# Exploring nanobody edits against a Spirurina phosphatase domain

The target is a tyrosine-protein phosphatase domain-containing protein from Spirurina, a group of nematodes. The sequence used here may be just one domain of it.

Target sequence: MNDWESLLLFVANIALRNQMKGRKSATRKKSGTDIKSNPKQPNVAKCQANARTEVERWVRRALEKGVGGLREEFLSLKRYIPEGMTTNAFQGTFESGKSRYKDVPCQDKYRVVLRWPGVTEDYIHANYIATPINEKRFICTQGPMPNSVLDFWHMVVQEESDSIVMLTNTIEKGLNKCEQYWPNDAGQTVSFGDITVSNMAVPYYKLLQYDGAIKLV

The binder is a 120-residue nanobody with three variable loops, CDR1 to CDR3.

Starting nanobody: QVQLQESGGGLVQPGGSLRLSCAASGLISNNYVMSWYRQAPGKERELVATTESGSSTTQYADSVKGRFTISRDNAKNTVSLQMNSLKPEDTAVYYCNLLEDYPFGDYEYWGQGTQVTVSS

Predicted starting complex, target first:
């Protein structure tokens, strides 16, 4: 795998958009590109070196801060609201139960718009997140709700996601935080509308099969 | 602001029964957990029974299992604790606890407590 995308697992409960097509599902970008890459490409060797250095720096920073320091950093962040931000789709659909929290809006500009045939409601509580080199590198979304599990799988198929990083349990301290949106038992198959999801029983992570393969971490 | 109102405590003989009740008001969510805790003199507060939101799952402390039954009425946002076969060691102040779902940390609320005394 790349890699590399795996190393950016600090994003919560989202379907990752597939960025690294053409490599084995085990992943990884190993480029066969030599040093002295051709000039019109980004310098792959330099990008790979920077990535390793950045990961090491990031890990060191996290370890130096510790859990307490990371918690303080999280608490010190203020919710940024850009000038001109609108949340009309969020507000228009909140009473129909598509969003888990009233005070966690989703911006109209960056929301994932569902485009599944025969579906009239295009809202899912999900937005694209950019990296410096890719405007739609990640999708951040809430833990699916009972009435949005189907919407979630529509999004996964539509966006051709190859990985889901799940940063919540379904139940935390007795509170429902996320629906059981995937078949939990090895070999189990569940249908969500016209999408069929199978648990492929792979060690270390869940591999779900639908129209392709997706790794649930 | 959530407020919890407990009732049903009192004095009872060993082997007797009591039913505690706790009603919640001011909730902004239907996703919450209600529990009973107790604290005997000189001891730390301990979990007695809990019931989860959205499911019928219940859990009990080992010392009360089989004798106490927790039940929840979601229409009234009320939890009850039926306490049977009471023993002197069940003597304590019983507190209602509510944990309400929030995006950046769940909010926890406590009742004032109701005294249960089992006199031998």
């Amino acid at each position: 795998m790349n890699d590399w995308e795996s190393l950016l697992l600090f994003v919560a409960n989202i379907a990752l958009r597939n960025q690294m097509k053409g490599r084995k599902s085990a992943t990884r970008k190993k480029s066969g590109t030599d040093i002295k890459s051709n000039p019109k490409q980004p310098n792959v060797a330099k990008c790979q070196a920077n990535a390793r250095t950045e990961v090491e720096r990031w890990v060191r920073r996290a370890l130096e801060k510790g859990v307490g320091g990371l918690r303080e950093e999280f608490l010190s962040l203020k919710r940024y609201i850009p000038e001109g931000m609108t949340t009309n789709a969020f507000q228009g659909t909140f009473e129909s139960g598509k969003s888990r929290y009233k005070d966690v809006p989703c911006q109209d500009k960056y929301r994932v718009v569902l485009r599944w045939p025969g579906v009239t409601e295009d809202y899912i509580h999900a937005n694209y997140i950019a990296t410096p080199i890719n405007e739609k590198r990640f999708i951040c979304t809430q833990g699916p709700m009972p009435n949005s599990v189907l919407d979630f799988w529509h999004m996964v198929v539509q966006e051709e996601s190859d990985s889901i990083v799940m940063l919540t349990n379904t139940i935390e301290k007795g509170l429902n935080k996320c629906e059981q949106y995937w078949p939990n038992d090895a070999g189990q198959t569940v249908s969500f509308g016209d999408i069929t999801v199978s648990n492929m029983a792979v060690p270390y992570y869940k591999l779900l099969q639908y129209d392709g393969a997706i790794k649930l971490v | 602001q959530v407020q919890l109102q407990e009732s049903g405590g009192g004095l009872v003989q060993p082997g007797g029964s009591l039913r505690l009740s706790c009603a919640a008001s001011g909730l902004i969510s239907n996703n919450y957990v209600m529990s009973w805790y107790r604290q005997a003199p000189g001891k730390e507060r301990e979990l007695v029974a809990t019931t989860e939101s959205g499911s019928s799952t219940t859990q009990y402390a080992d010392s009360v299992k089989g004798r106490f039954t927790i039940s929840r009425d979601n229409a009234k946002n009320t939890v009850s604790l039926q306490m049977n076969s009471l023993k002197p060691e069940d003597t304590a102040v019983y507190y209602c606890n509510l944990l309400e779902d929030y995006p950046f940390g769940d909010y926890e609320y406590w009742g004032q407590g109701t005294q249960v005394t089992v006199s031998s």

The site centers on two target loops, one carrying Y101 and V104 and the other running from K173 to K177, with F74, R79 and the N-terminus nearby. Numbering is sequential along each chain rather than following an antibody scheme, and edits always refer to the nanobody.

All structures and binding outcomes here are computed, not measured. Each design is built on and compared with the current lead, initially the starting nanobody.

## Design 1: S53Q, D101L, F104Y

In CDR2, S53 shares a backbone hydrogen bond with target G174. In CDR3, D101 hydrogen-bonds to target Y101 and forms a salt bridge with K177, while F104 rests against target F74, R79 and V104.

Predicted affinity falls sharply, and the model cannot place the nanobody reliably. Leucine can make neither of D101's polar interactions, a plausible cause, though all three edits may contribute.

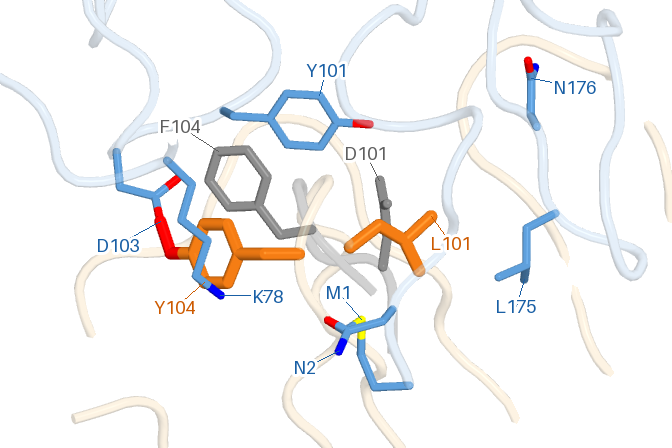
F104Y and D101L near target K78, Y101 and L175, with old side chains gray, new ones orange and target residues blue. These views use one predicted model apiece and draw its polar contacts as dashes; the discussion ignores those that don't recur across predictions.

## Design 2: S53T, D101Q, P103R

Alongside S53 and D101, this design changes P103, whose ring lies against target Y101 and V104.

It ranks far worse, with no dependable binding geometry. Glutamine can hydrogen-bond but lacks the charge to pair with target K177, and replacing proline may loosen CDR3.

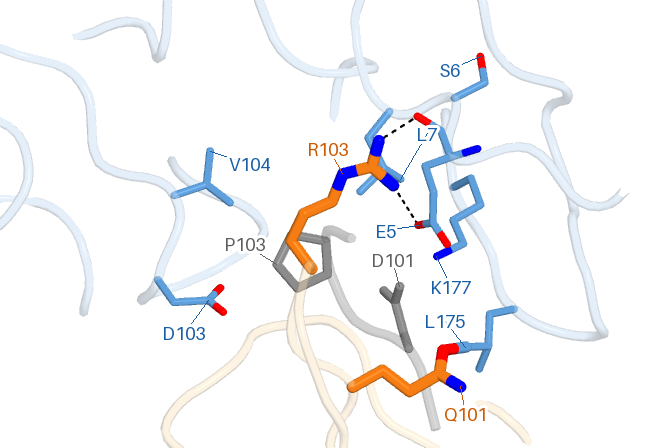
P103R and D101Q with target V104, L175 and K177.

## Design 3: V33W, S53V, D101I

V33, in CDR1, sits against target G174 and L175. Its edit accompanies new replacements for S53 and the salt-bridging D101.

The result is expected to be a much weaker binder, and its placement is uncertain. Tryptophan may crowd the target loop, while isoleucine again removes the negative charge.

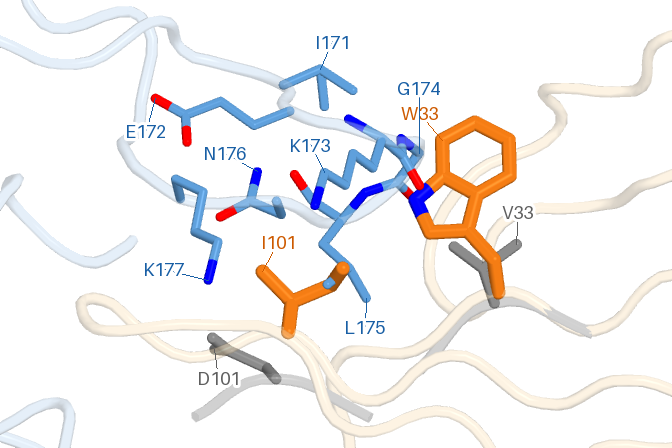
D101I and V33W laid onto the lead's pose, beside target G174, L175 and K177.

## Design 4: N31Y, S53T, D106K

N31, in CDR1, hydrogen-bonds to the backbone of target N176. D106, in CDR3, touches target L175 and pairs with K177, and S53 meets target G174.

These edits are predicted to diminish binding greatly, leaving no trustworthy pose. Lysine at 106 would bring a positive charge toward the target's lysines, and tyrosine probably cannot reproduce N31's short hydrogen-bonding reach.

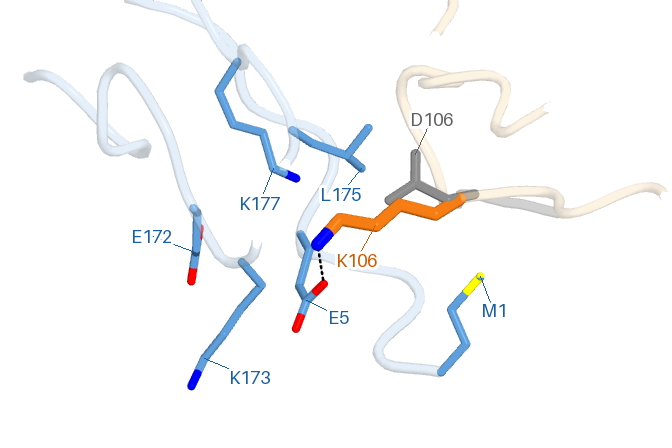
D106K with target K173, L175 and K177.

## Design 5: I28S, E52S

I28, in CDR1, has no consistent contact with the target. E52, in CDR2, leans on target G174.

This design ranks better and becomes the current lead. S52 still meets G174, and S28 stays clear of the target. A small, neutral side chain may fit the glycine's exposed backbone more comfortably, but the contacts do not explain the gain.

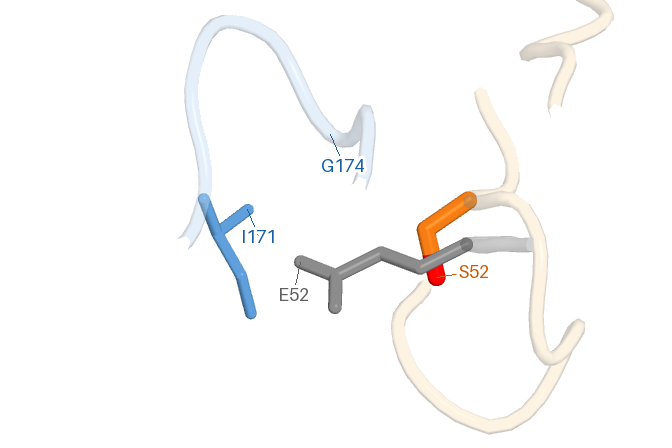
E52S beside target I171 and G174.

## Design 6: N31M, S53G, F104L

In the current lead, N31 retains its bond to target N176, S53 only grazes target G174 to N176, and F104 lies against target F74 and K78.

Predicted affinity drops steeply, and no clear arrangement emerges. Methionine gives up N31's hydrogen bond, and glycine could make CDR2 too flexible.

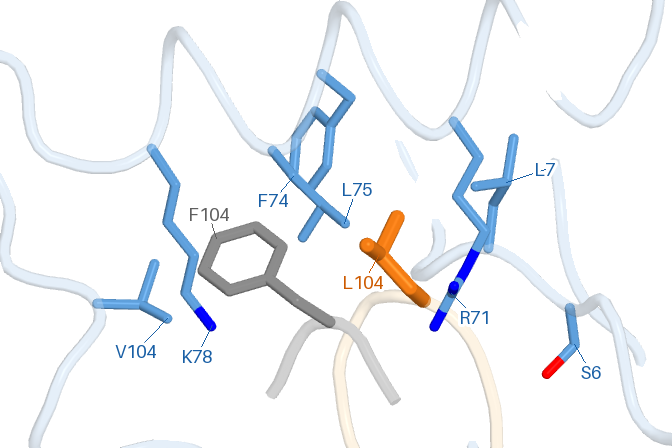
F104L near target F74, K78 and V104.

## Design 7: N31F, E100A, P103H

N31 bonds to target N176, E100 in CDR3 just brushes target L175, and P103 contacts target Y101 and V104.

The design ranks worse, and its position is unresolved. Since E100 contributes little contact, the lost amide at 31 and proline at 103 are likelier explanations.

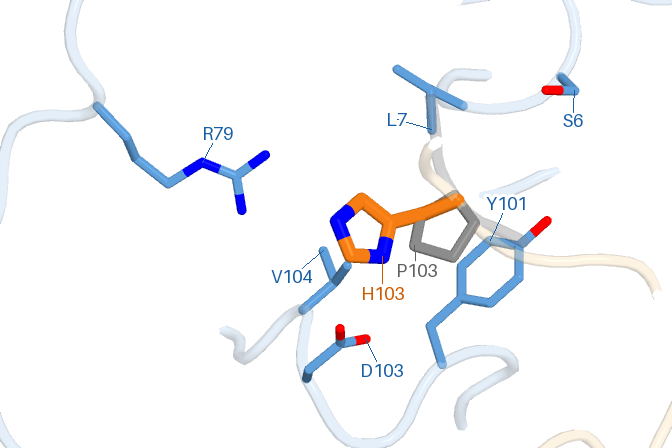
P103H near target Y101, D103 and V104.

## Design 8: D101Q, G105S, Y107D

All three edits fall in CDR3. D101 engages target Y101, L175 and K177, G105 skims target S6, and Y107 has no regular partner.

A much weaker binder is expected, with no convincing pose. Removing D101's charge is again a suspect, and serine may disfavor a backbone turn that glycine allows.

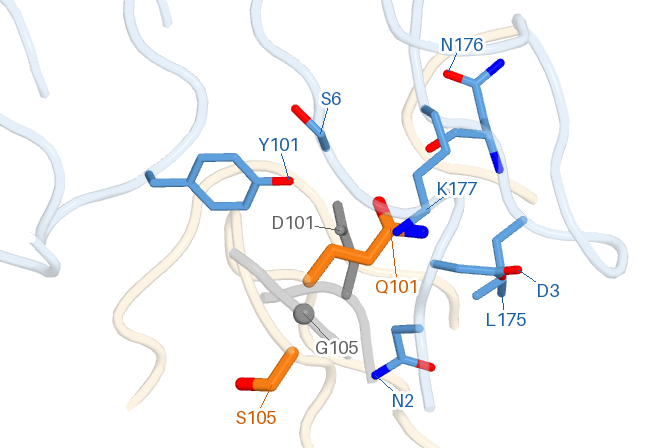
D101Q and G105S with target S6, Y101 and K177.

## Design 9: S53T, D106L, Y107W

S53 lightly touches the target's G174 loop, D106 contacts target L175 and pairs with K177, and Y107 makes no lasting contact.

Predicted affinity is about unchanged, so the lead stays. The nanobody shifts: L106 meets target E172, K173 and L175, W107 reaches target F74 and L75, and S28 hydrogen-bonds to target K102 and D103. Meanwhile T53 sits clear, and V33 and L99 lose contacts with the G174 loop.

The new contacts may offset the lost ones. Evidently S53T can be tolerated, and D106's salt bridge is dispensable in this pose.

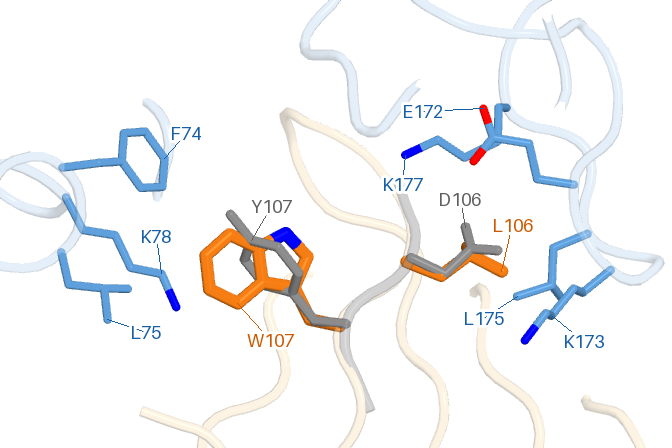
D106L and Y107W near target F74, L75, K173 and L175, with the old binder laid onto the new pose.

## Design 10: N31W, F104Y

These edits replace N31, the partner of target N176, and add a hydroxyl to the F104 ring beside target F74 and K78.

The pair ranks far worse and cannot be positioned with confidence. Tyrosine is chemically the milder change, which casts suspicion on the tryptophan, although neither is tested alone.

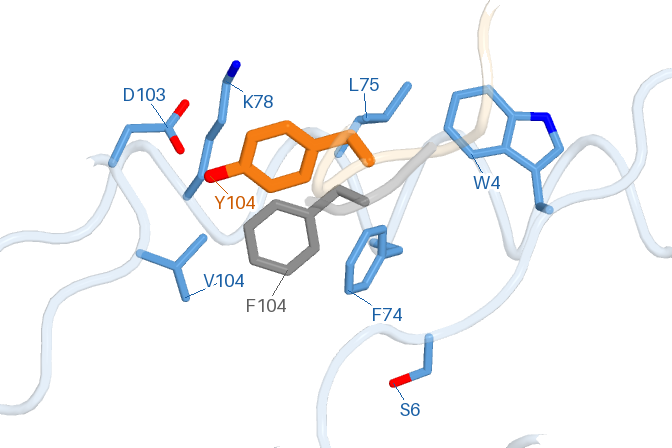
F104Y near target F74, L75 and K78.

## Design 11: N31D, P103V, F104L

N31 bonds to the target's N176 backbone, P103 touches target Y101 and V104, and F104 meets target F74 and K78.

Predicted binding weakens greatly, with no settled pose. Aspartate matches asparagine's size but cannot donate a hydrogen bond, which may matter here. Valine also lacks proline's backbone constraint.

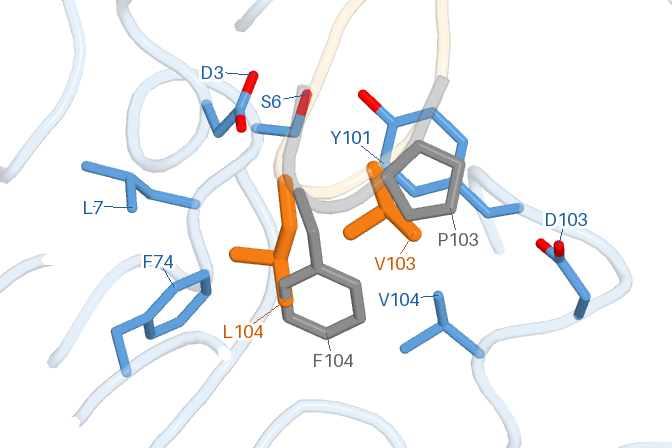
P103V and F104L laid onto the lead's pose, near target F74, Y101 and V104.

## Design 12: Y32V, G54L, Y102I

Y32 in CDR1 grazes target L175, G54 in CDR2 has no stable contact, and Y102 in CDR3 brushes target Y101 and K177.

Together the edits are predicted to boost binding, making this the current lead. V32 remains peripheral, L54 rests on target N176, and the backbones of I102 and G105 hydrogen-bond to target K177. S52 gains a hydrogen bond to the target's G174 backbone, F104 reaches target L7, and D106 trades target K177 for K173.

CDR3 appears to settle around K177, with backbone carbonyls well suited to its ammonium group, while leucine adds contact that glycine cannot. The credit belongs to the combination.

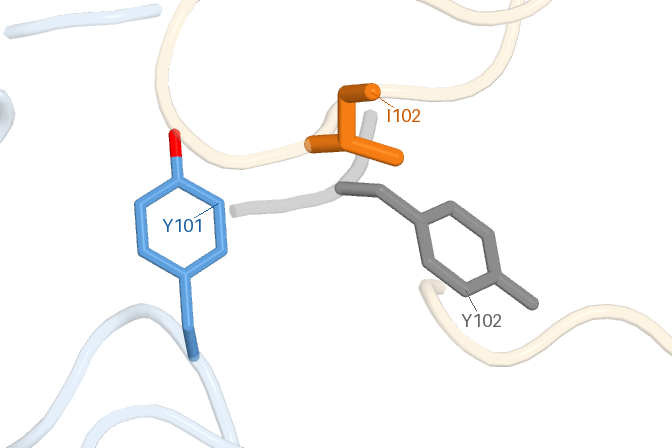
Y102I beside target Y101.

## Design 13: S52L, I102L

S52 hydrogen-bonds to the backbone of target G174, and I102's backbone bonds to target K177.

Predicted affinity falls. L52 touches G174 without that hydrogen bond, although S53 picks up bonds to it. L102 only skims target S6 and Y101, both CDR3 backbone bonds to K177 disappear, and D106 loses its salt bridge with target K173. Isoleucine's branching near the backbone may support a loop shape that leucine does not, though S52L could also be responsible.

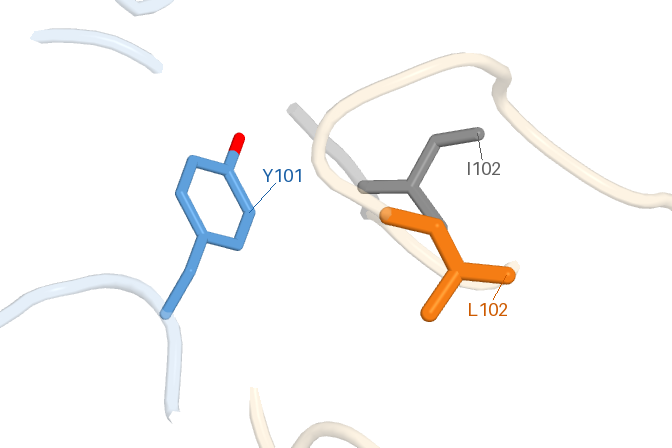
I102L beside target Y101.

## Design 14: V33W, D101K, F104R

V33 contacts target G174 and L175, D101 pairs with target K177, and F104 now nestles among target L7, L9, F10 and F74.

This ranks far worse, and the model finds no reliable fit. Both new positive charges could be repelled, by target K177 and R79 respectively, and tryptophan may again be too bulky.

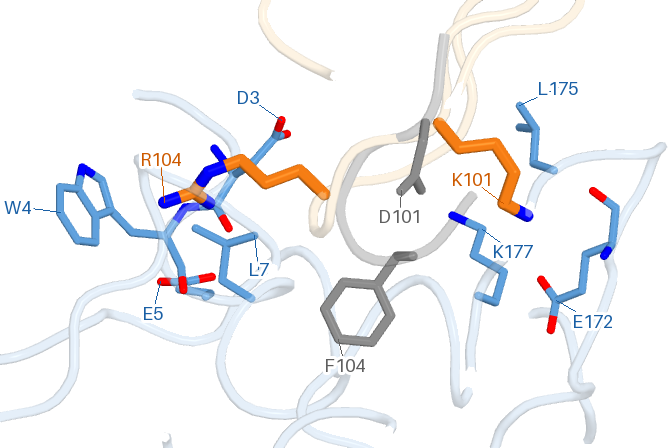
F104R and D101K laid onto the lead's pose, near target L7, L175 and K177.

## Design 15: V33W, L54Q, I102M

V33 and L54 lie along the target's G174 to N176 stretch, while I102's backbone holds target K177.

The design is expected to be a far weaker binder, with its orientation in doubt. Another large loss with V33W suggests limited room at 33, even with D101 intact. The other edits may also undo gains from design 12.

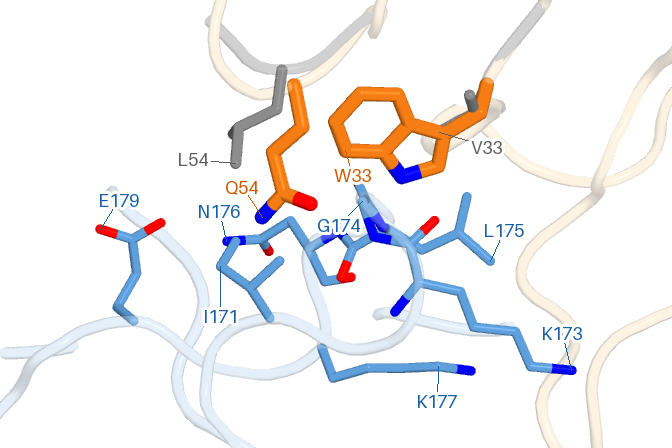
V33W and L54Q laid onto the lead's pose, beside target G174, L175 and N176.

## Design 16: T57S, F104E, Y107K

Neither T57 in CDR2 nor Y107 consistently touches the target. F104 sits in the hydrophobic patch of target L7, L9, F10 and F74.

Predicted affinity rises, and this becomes the current lead. E104 forms a salt bridge with target R79, while S57 and K107 stay off the interface. Glutamate can pair with arginine as the earlier tyrosine, leucine and arginine replacements cannot. That probably outweighs the lost hydrophobic contact, though indirect help from the other edits is possible.

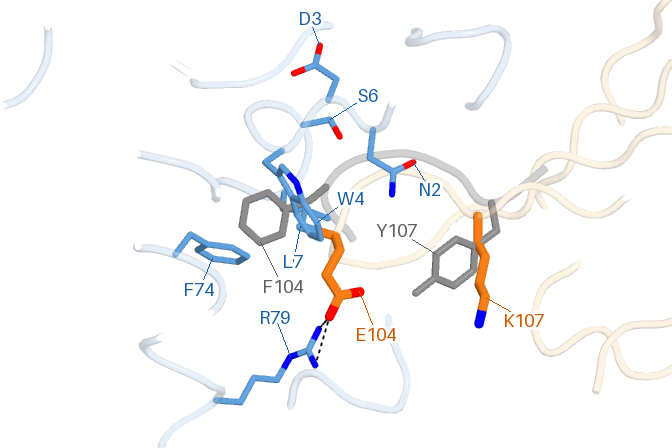
F104E and Y107K with target L7, F74 and R79.

## Design 17: L99F, D101H, G105N

In CDR3, L99 touches target K173, while D101's side chain and G105's backbone both engage target K177.

The edits are predicted to diminish binding severely, and no credible pose remains. Histidine cannot supply the negative charge, and asparagine may disturb the neighboring turn.

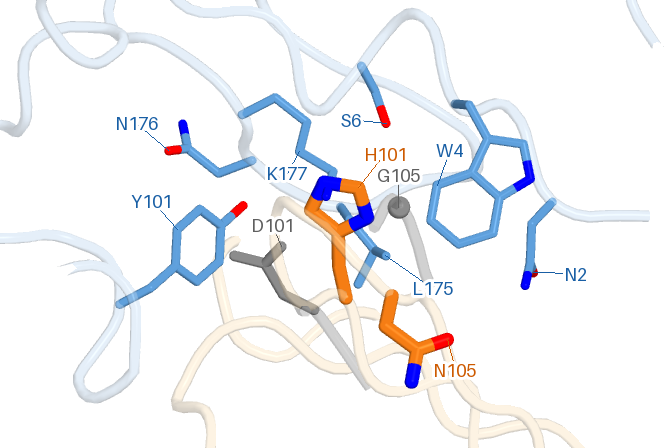
D101H and G105N laid onto the lead's pose, near target Y101, L175 and K177.

## Design 18: V33D, L99F, E100R

V33 rests on target G174 and L175, L99 meets target K173, and E100 has only glancing contact with target L175.

The design ranks far worse and lacks a well-defined placement. Aspartate would put a charge against a nonpolar patch, phenylalanine may crowd K173, and arginine adds positive charge near a lysine-bearing loop.

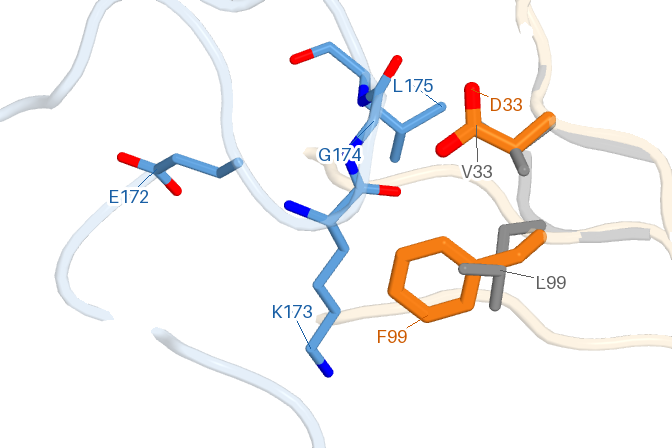
V33D and L99F laid onto the lead's pose, beside target K173, G174 and L175.

## What this target wants from a binder

The best overall is design 16, which carries I28S, Y32V, E52S, G54L, T57S, Y102I, F104E and Y107K. It ranks far better than the start, and its predicted interface is moderately confident.

Final nanobody: QVQLQESGGGLVQPGGSLRLSCAASGLSSNNVVMSWYRQAPGKERELVATTSSLSSSTQYADSVKGRFTISRDNAKNTVSLQMNSLKPEDTAVYYCNLLEDIPEGDKEYWGQGTQVTVSS

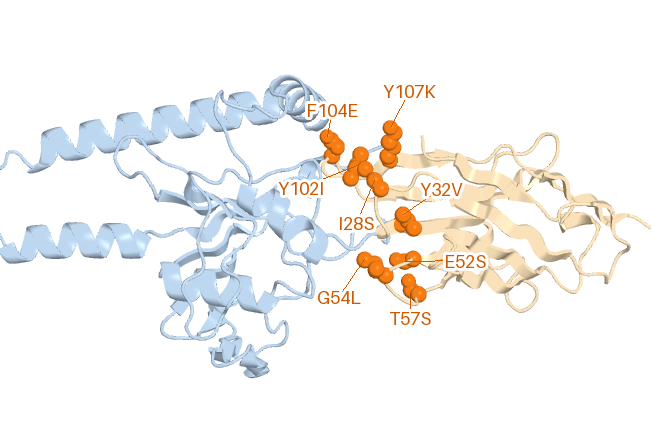
The final complex, with the target pale blue, the nanobody pale orange and side chains that differ from the start as orange spheres.

The predictions favor an acidic CDR3 facing the target's basic residues: D101 with K177, E104 with R79 and D106 with K173. D101 also hydrogen-bonds to target Y101, and every design replacing it ranks far worse, whereas position 106 is more adaptable. I102 and G105 offer their backbones to target K177, and P103 rests on target Y101 and V104, so preserving this loop's shape appears important.

Along the target's K173 to N176 stretch, the favored pattern combines compact hydrogen-bonding groups at N31 and S52 with aliphatic side chains at V33, L54 and L99.

The predictions argue against replacing N31 or P103, adding bulk or charge at 33, introducing phenylalanine at 99, and putting positive charges at 101, 104 or 106. Because every design changes several residues, these preferences are inferences from combinations.